Scientist: The binder covers a mostly helical surface on a bacterial histidine kinase, where leucines and an alanine lie among polar and acidic side chains.

The target, possibly one domain of the kinase, is: MTQSLLAQQIDALLTGETNQMANLANASALLNDSLTDINWVGFYLYQADANELILGPFQGKVACMHIKVGQGVCGTAFANKEVLRVANVHEFAGHIACDSASNSEIVLPLHNAAGDLIGVLDIDSPSLDRFSQADEAVLAEFEQALAKHL

The starting 67-residue minibinder is: SREKNPEVYKQAYKAIKENPEEVKKFLRKYGYKVSDDAGVEELEEIFENDPQIMVRVLLDIQRLLRQ

Modelled complex:
Amino acid sequence: MTQSLLAQQIDALLTGETNQMANLANASALLNDSLTDINWVGFYLYQADANELILGPFQGKVACMHIKVGQGVCGTAFANKEVLRVANVHEFAGHIACDSASNSEIVLPLHNAAGDLIGVLDIDSPSLDRFSQADEAVLAEFEQALAKHL
Amino acid sequence: SREKNPEVYKQAYKAIKENPEEVKKFLRKYGYKVSDDAGVEELEEIFENDPQIMVRVLLDIQRLLRQ
Repeated sequence: MTQSLLAQQIDALLTGETNQMANLANASALLNDSLTDINWVGFYLYQADANELILGPFQGKVACMHIKVGQGVCGTAFANKEVLRVANVHEFAGHIACDSASNSEIVLPLHNAAGDLIGVLDIDSPSLDRFSQADEAVLAEFEQALAKHL
Repeated sequence: SREKNPEVYKQAYKAIKENPEEVKKFLRKYGYKVSDDAGVEELEEIFENDPQIMVRVLLDIQRLLRQ
């Protein structure tokens, strides 16, 4: 099965690079360049000592630095190990408003090459219901390709 | 390699065919020595041997065409 163009782009871009921070930084840059109608894209990384997500590489305006596991869209997606697509963030129970311009959001669990859950990929849009099931499928393939380099 | 990522290489080869002068210009900006008369095969070989540069140049071309 042929992976999406976006997944192939990140796999090729990260060829030969083993530095996780660099790879996440370029992943956020590629997504920001490739996706329309978004205002934030980036990663939160799990910190086992504090049982929280800490802000990783991203593109967009300043953001929350710490998110507790189970809180907000990111904390809930991480805790439940599931993709969350939120058509209206203002209707999400426990939403954390890191950027007042965001109206919809998709969060995908992020894995490393060993398959361990290491954080989340988080993408916001100023539009409501920006992320479709088709968008989710493309982003899931992107995460799978990225994970091979983490 | 192009076997691993066939669709991005298809786009990269299309960029060489359709915008060869822009591809050469971006490659030079990244430090490649590319003559004015470099052929398609030389450019394709660079992309096959340097996937990171291939993606960077492809994105540069796409950004240019969006303007």

Colleague: It meets that surface through helix 1, the preceding loop and helix 4. Every structure and change in binding here is computed, not measured.

Scientist: Is the binder edit Asn5Tyr a gain or a loss?

Colleague: A predicted gain, so this mutant becomes the incumbent, our best design so far. In the loop, asparagine lies against target Gln8 and Asp11 and hydrogen-bonds to the latter. Tyrosine trades that bond for one to target Thr15 and also covers Ala12. The ring's broader coverage probably helps.

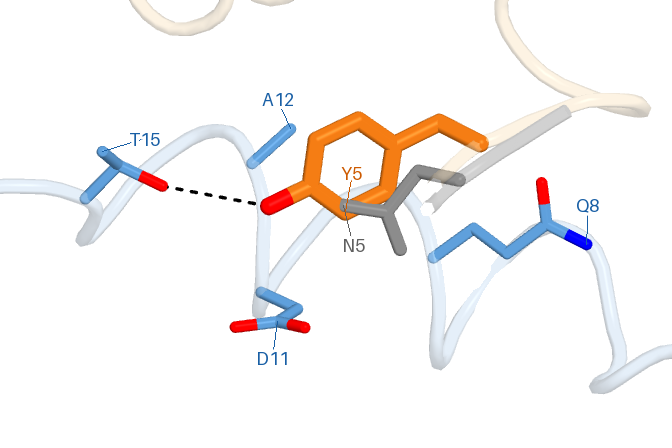
Asn5Tyr, with the old side chain gray, the new one orange, and target Gln8, Asp11, Ala12 and Thr15 blue. Each close-up shows one of several predicted models, with close polar atoms joined by dashes; the description keeps to bonds found in a majority of the models.

Scientist: Does Tyr5Gln/Arg66Lys lose affinity?

Colleague: Yes, predicted affinity falls. Glutamine bonds to target Asp11 instead of Thr15, while lysine in helix 4 loses arginine's salt bridge and hydrogen bond to target Asp33. Either edit could be responsible.

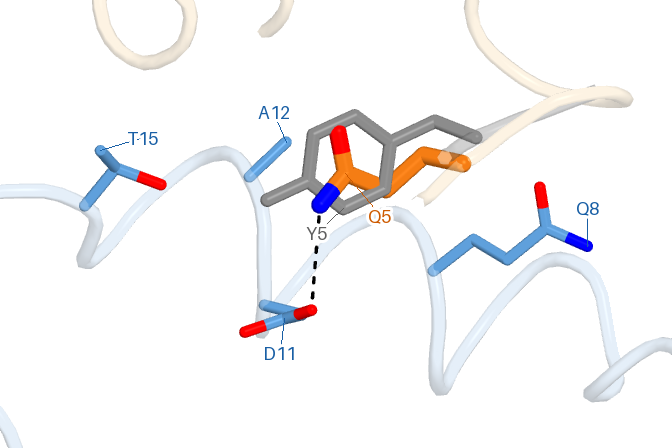
Tyr5Gln beside target Gln8, Asp11, Ala12 and Thr15.

Scientist: True or false: Glu7Asp binds less tightly than the incumbent.

Colleague: False; modelled binding is roughly equal, and a tie leaves the incumbent in place. The shorter side chain in helix 1 lets go of target Thr2 and Leu5 but adds a hydrogen bond to Gln8, which may compensate.

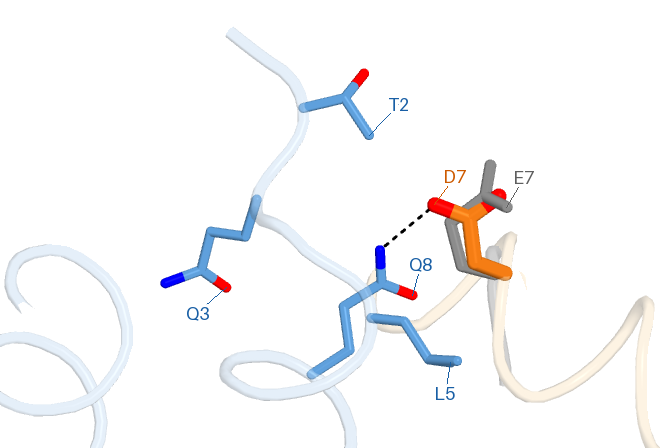
Glu7Asp beside target Thr2, Leu5 and Gln8.

Scientist: Would you call Glu7Ile a gain or a loss?

Colleague: Neither; the prediction is a wash. Like glutamate, isoleucine touches target Thr2, Leu5 and Gln8 and bonds to Gln8 through its backbone. The negative charge appears dispensable.

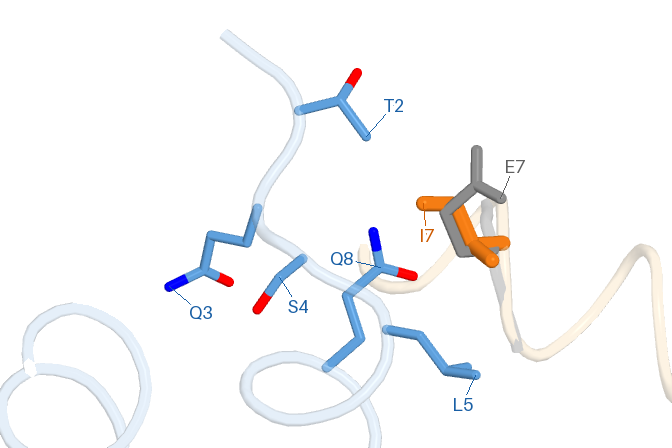
Glu7Ile near target Thr2, Leu5 and Gln8.

Scientist: Does Tyr5Ala/Arg28Lys cost affinity?

Colleague: Yes, the computed loss is large. Alanine retains only target Gln8, giving up Asp11, Ala12 and Thr15. Binder position 28, in helix 2, has no lasting target contact with either side chain, so the missing ring is the likelier cause, though it is not isolated.

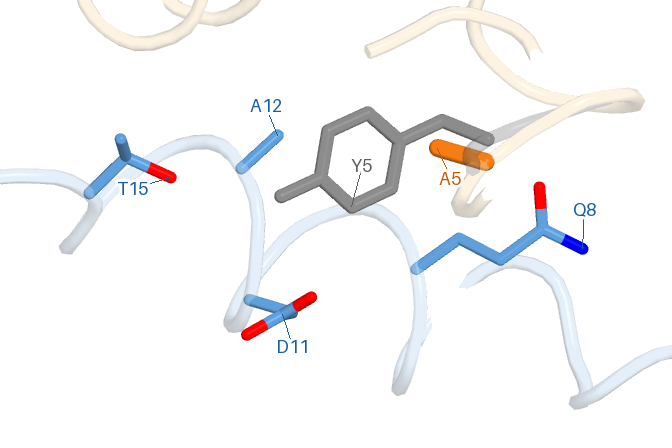
Tyr5Ala with target Gln8, Asp11, Ala12 and Thr15.

Scientist: True or false: Glu7Gln/Arg63Leu weakens binding.

Colleague: False; predicted binding is about level. Glutamine keeps glutamate's contacts and adds a hydrogen bond to the backbone of target Gln3, while leucine in helix 4 drops a salt bridge to target Asp33. The effects may cancel, or both may be small.

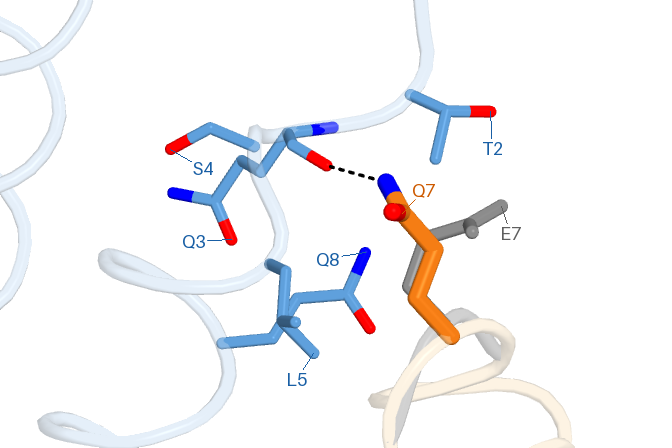
Glu7Gln with target Thr2, Gln3, Leu5 and Gln8.

Scientist: Which way does Glu7Leu/Tyr13Glu go, gain or loss?

Colleague: A computed gain, and both edits enter the incumbent. Leucine touches the same residues as glutamate, and its nonpolar surface may suit target Leu5, although isoleucine brings no such benefit. Binder position 13, also in helix 1, has no stable target contact before or after. The contacts don't explain the gain or say which edit earns it.

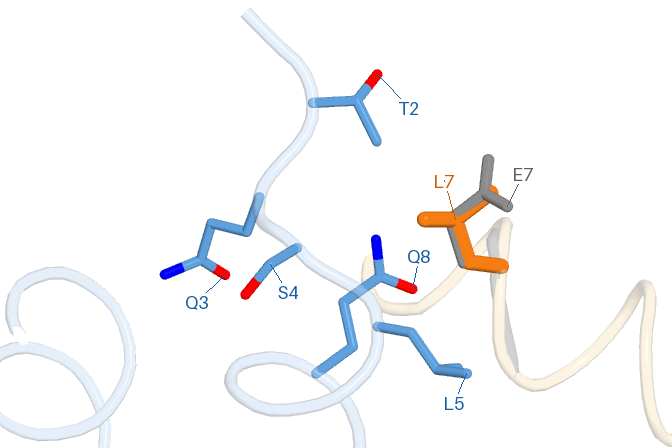
Glu7Leu beside target Thr2, Leu5 and Gln8.

Scientist: Does Gln11Glu lose affinity?

Colleague: No, it is expected to be preserved. This helix 1 residue still rests on target Leu5 but loses its hydrogen bond to target Gln9, suggesting that the bond adds little.

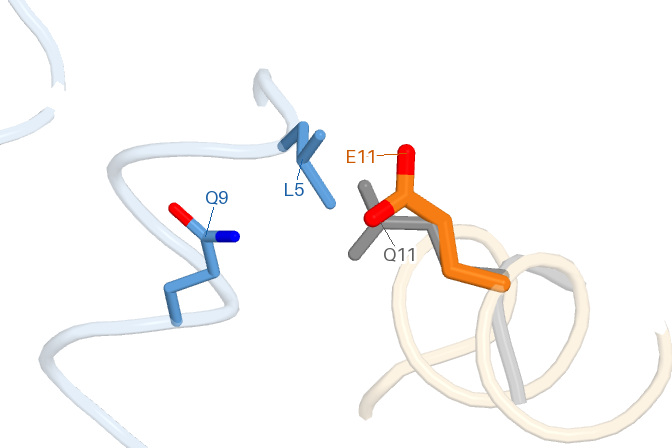
Gln11Glu with target Leu5 and Gln9.

Scientist: True or false: Gln11Asn binds less tightly.

Colleague: False; it is modelled as about equal. The shorter amide loses the bond to target Gln9 and only grazes Leu5, so this position seems tolerant. The incumbent keeps Gln11.

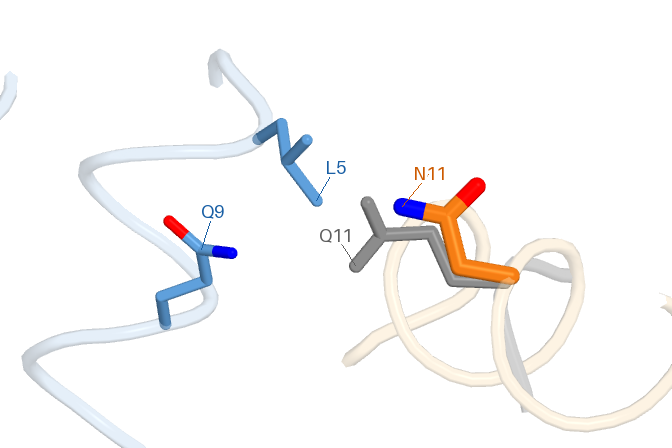
Gln11Asn with target Leu5 and Gln9.

Scientist: Is Pro6Ile/Gln62Phe a gain or a loss, in your view?

Colleague: A predicted loss. In helix 1, isoleucine exchanges proline's packing against target Gln8 for a hydrogen bond from its own backbone. In helix 4, phenylalanine loses glutamine's faint touch on target Asp33. Proline's rigidity may help shape the start of its helix, but the two edits aren't separated.

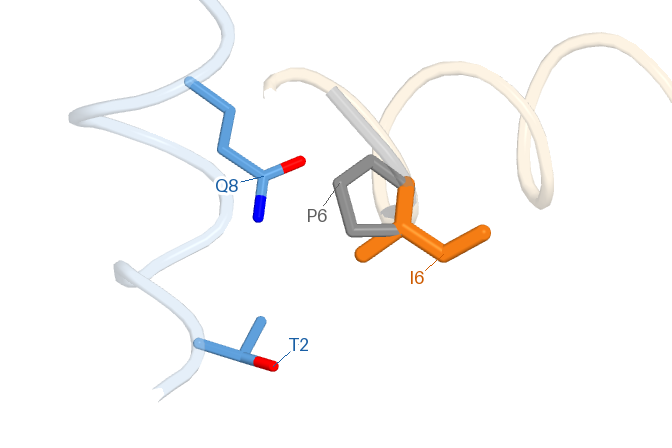
Pro6Ile near target Thr2 and Gln8.

Scientist: Does Arg56Leu give up affinity?

Colleague: No, computed affinity holds, and the incumbent stands. Both side chains reach from helix 4 to target Leu13, so arginine's hydrocarbon stem may matter more there than its charge.

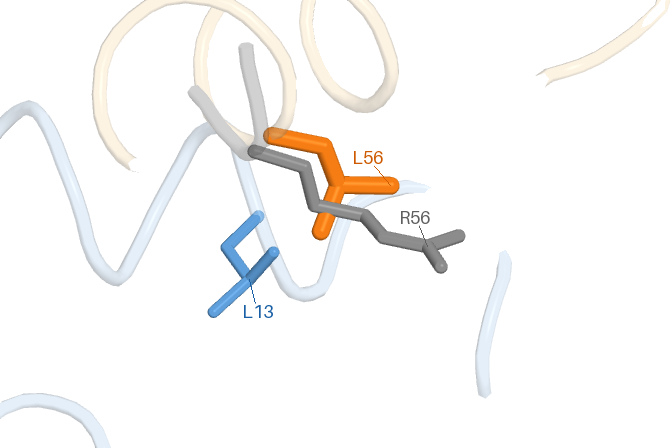
Arg56Leu beside target Leu13.

Scientist: True or false: Leu59Arg binds less tightly than the incumbent.

Colleague: True, by prediction. This helix 4 leucine sits against target Leu30. Arginine keeps that contact and adds a salt bridge to target Asp33, plus hydrogen bonds to its backbone and to Ser34. Those bonds may not repay the cost of stripping water from a charge beside a nonpolar patch.

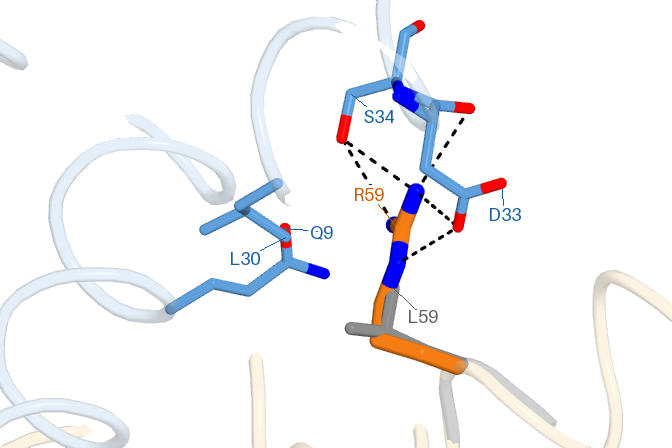
Leu59Arg with target Gln9, Leu30, Asp33 and Ser34.

Scientist: Is Gln52Ser a gain or a loss?

Colleague: A modelled gain, and it is carried forward. Both residues, in helix 4, touch target Leu13 and hydrogen-bond to its backbone. Serine adds a backbone-to-backbone bond with target Ala12, perhaps because a small side chain lets the chains approach. The gain comes even though binder Gln11 loses its bond to target Gln9, and binder Arg63 its salt bridge to target Asp33.

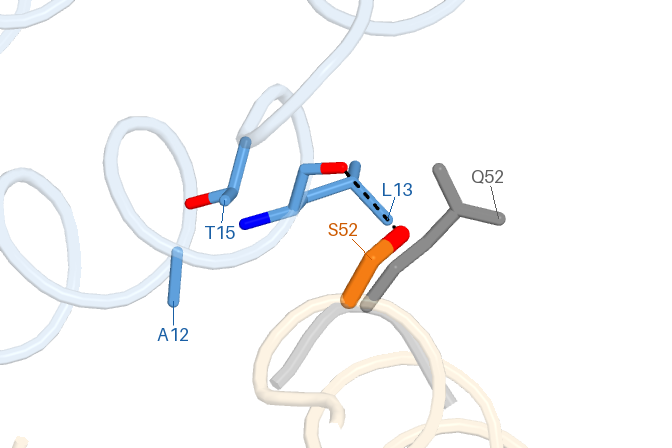
Gln52Ser with target Ala12, Leu13 and Thr15.

Scientist: Does Leu7Phe/Val55Ala lose affinity?

Colleague: Yes, a loss is predicted. Phenylalanine keeps all of leucine's partners. Alanine in helix 4 retains target Ala12 and Leu13 but no longer reaches Gln9, and binder Ser52 stops packing against target Leu13. Thinner packing is a plausible cause, though the bulky ring could contribute.

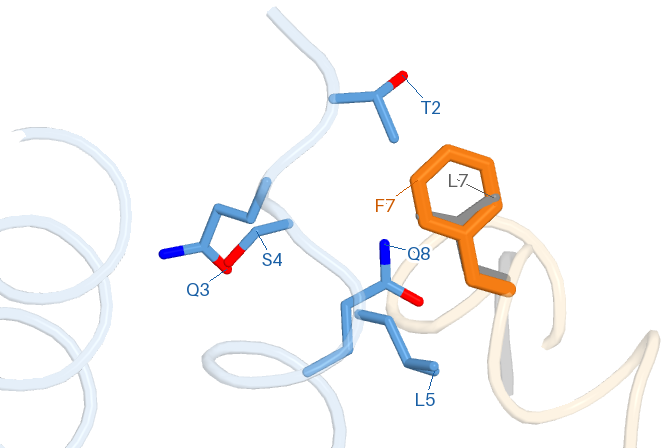
Leu7Phe beside target Thr2, Ser4, Leu5 and Gln8.

Scientist: True or false: Ser52Thr weakens binding.

Colleague: True, computed binding is weaker. Threonine keeps the contacts with target Leu13 but loses the backbone bond to target Ala12. Binder Arg56 also leaves target Leu13, while binder Arg63 regains its salt bridge. The extra methyl may obstruct a close approach, as the larger glutamine might.

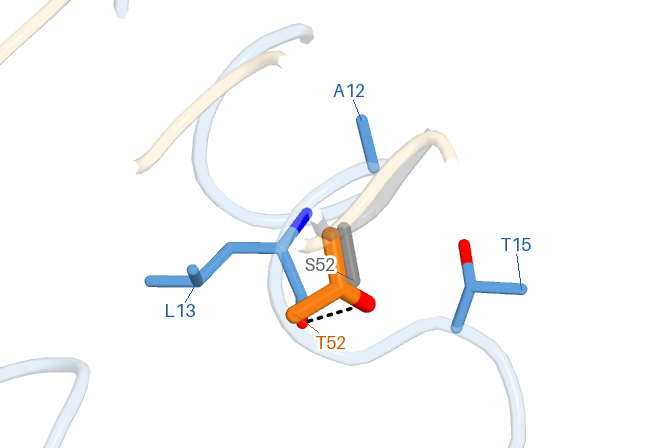
Ser52Thr with target Ala12, Leu13 and Thr15.

Scientist: Would you call Leu7Pro a gain or a loss?

Colleague: A large predicted loss. Proline loses leucine's contacts with target Thr2 and Ser4 and, lacking an amide hydrogen, cannot donate the backbone bond to target Gln8. Binder Val8 loses its own bond to that residue, and binder Pro6 its packing. Every other residue tried at position 7 keeps the backbone bond, which suggests it is an anchor.

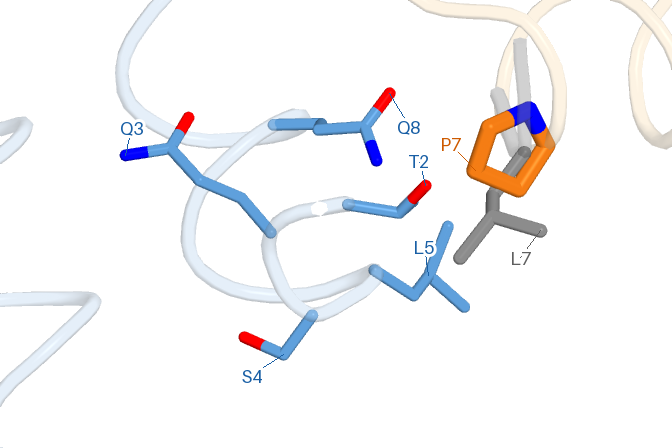
Leu7Pro near target Thr2, Ser4, Leu5 and Gln8.

Scientist: Which design is best overall?

Colleague: Asn5Tyr/Glu7Leu/Tyr13Glu/Gln52Ser, which has a confidently modelled interface and is predicted to bind far better than the start.

Its sequence is: SREKYPLVYKQAEKAIKENPEEVKKFLRKYGYKVSDDAGVEELEEIFENDPSIMVRVLLDIQRLLRQ

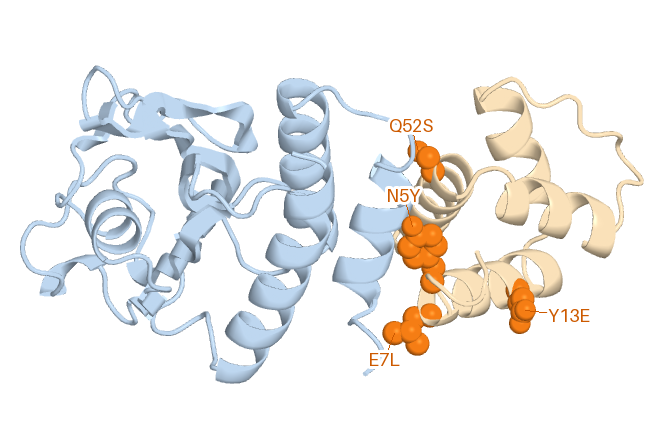
The final complex, with the target pale blue, the binder pale orange and side chains that differ from the start as orange spheres.

Scientist: What does this target want from a binder?

Colleague: Around target Gln8, the predictions favor tyrosine at binder position 5, spreading across to target Asp11 and Ala12, and backbone hydrogen bonds from binder positions 7 and 8. Pro6 seems worth keeping. Position 7 accepts varied side chains, with leucine's advantage seen only alongside binder Glu13, and position 11 tolerates other polar residues.

In helix 4, they favor a small serine at 52, close to the backbone of target Ala12 and Leu13, leucine at 59 against target Leu30, and probably valine at 55. Binder Arg66 keeps a salt bridge to target Asp33, whereas the one from binder Arg63 looks expendable.

They argue against proline at 7, threonine at 52, arginine at 59 and probably a smaller residue at 5. On this surface, close packing and intact backbone bonds appear to count for more than extra salt bridges.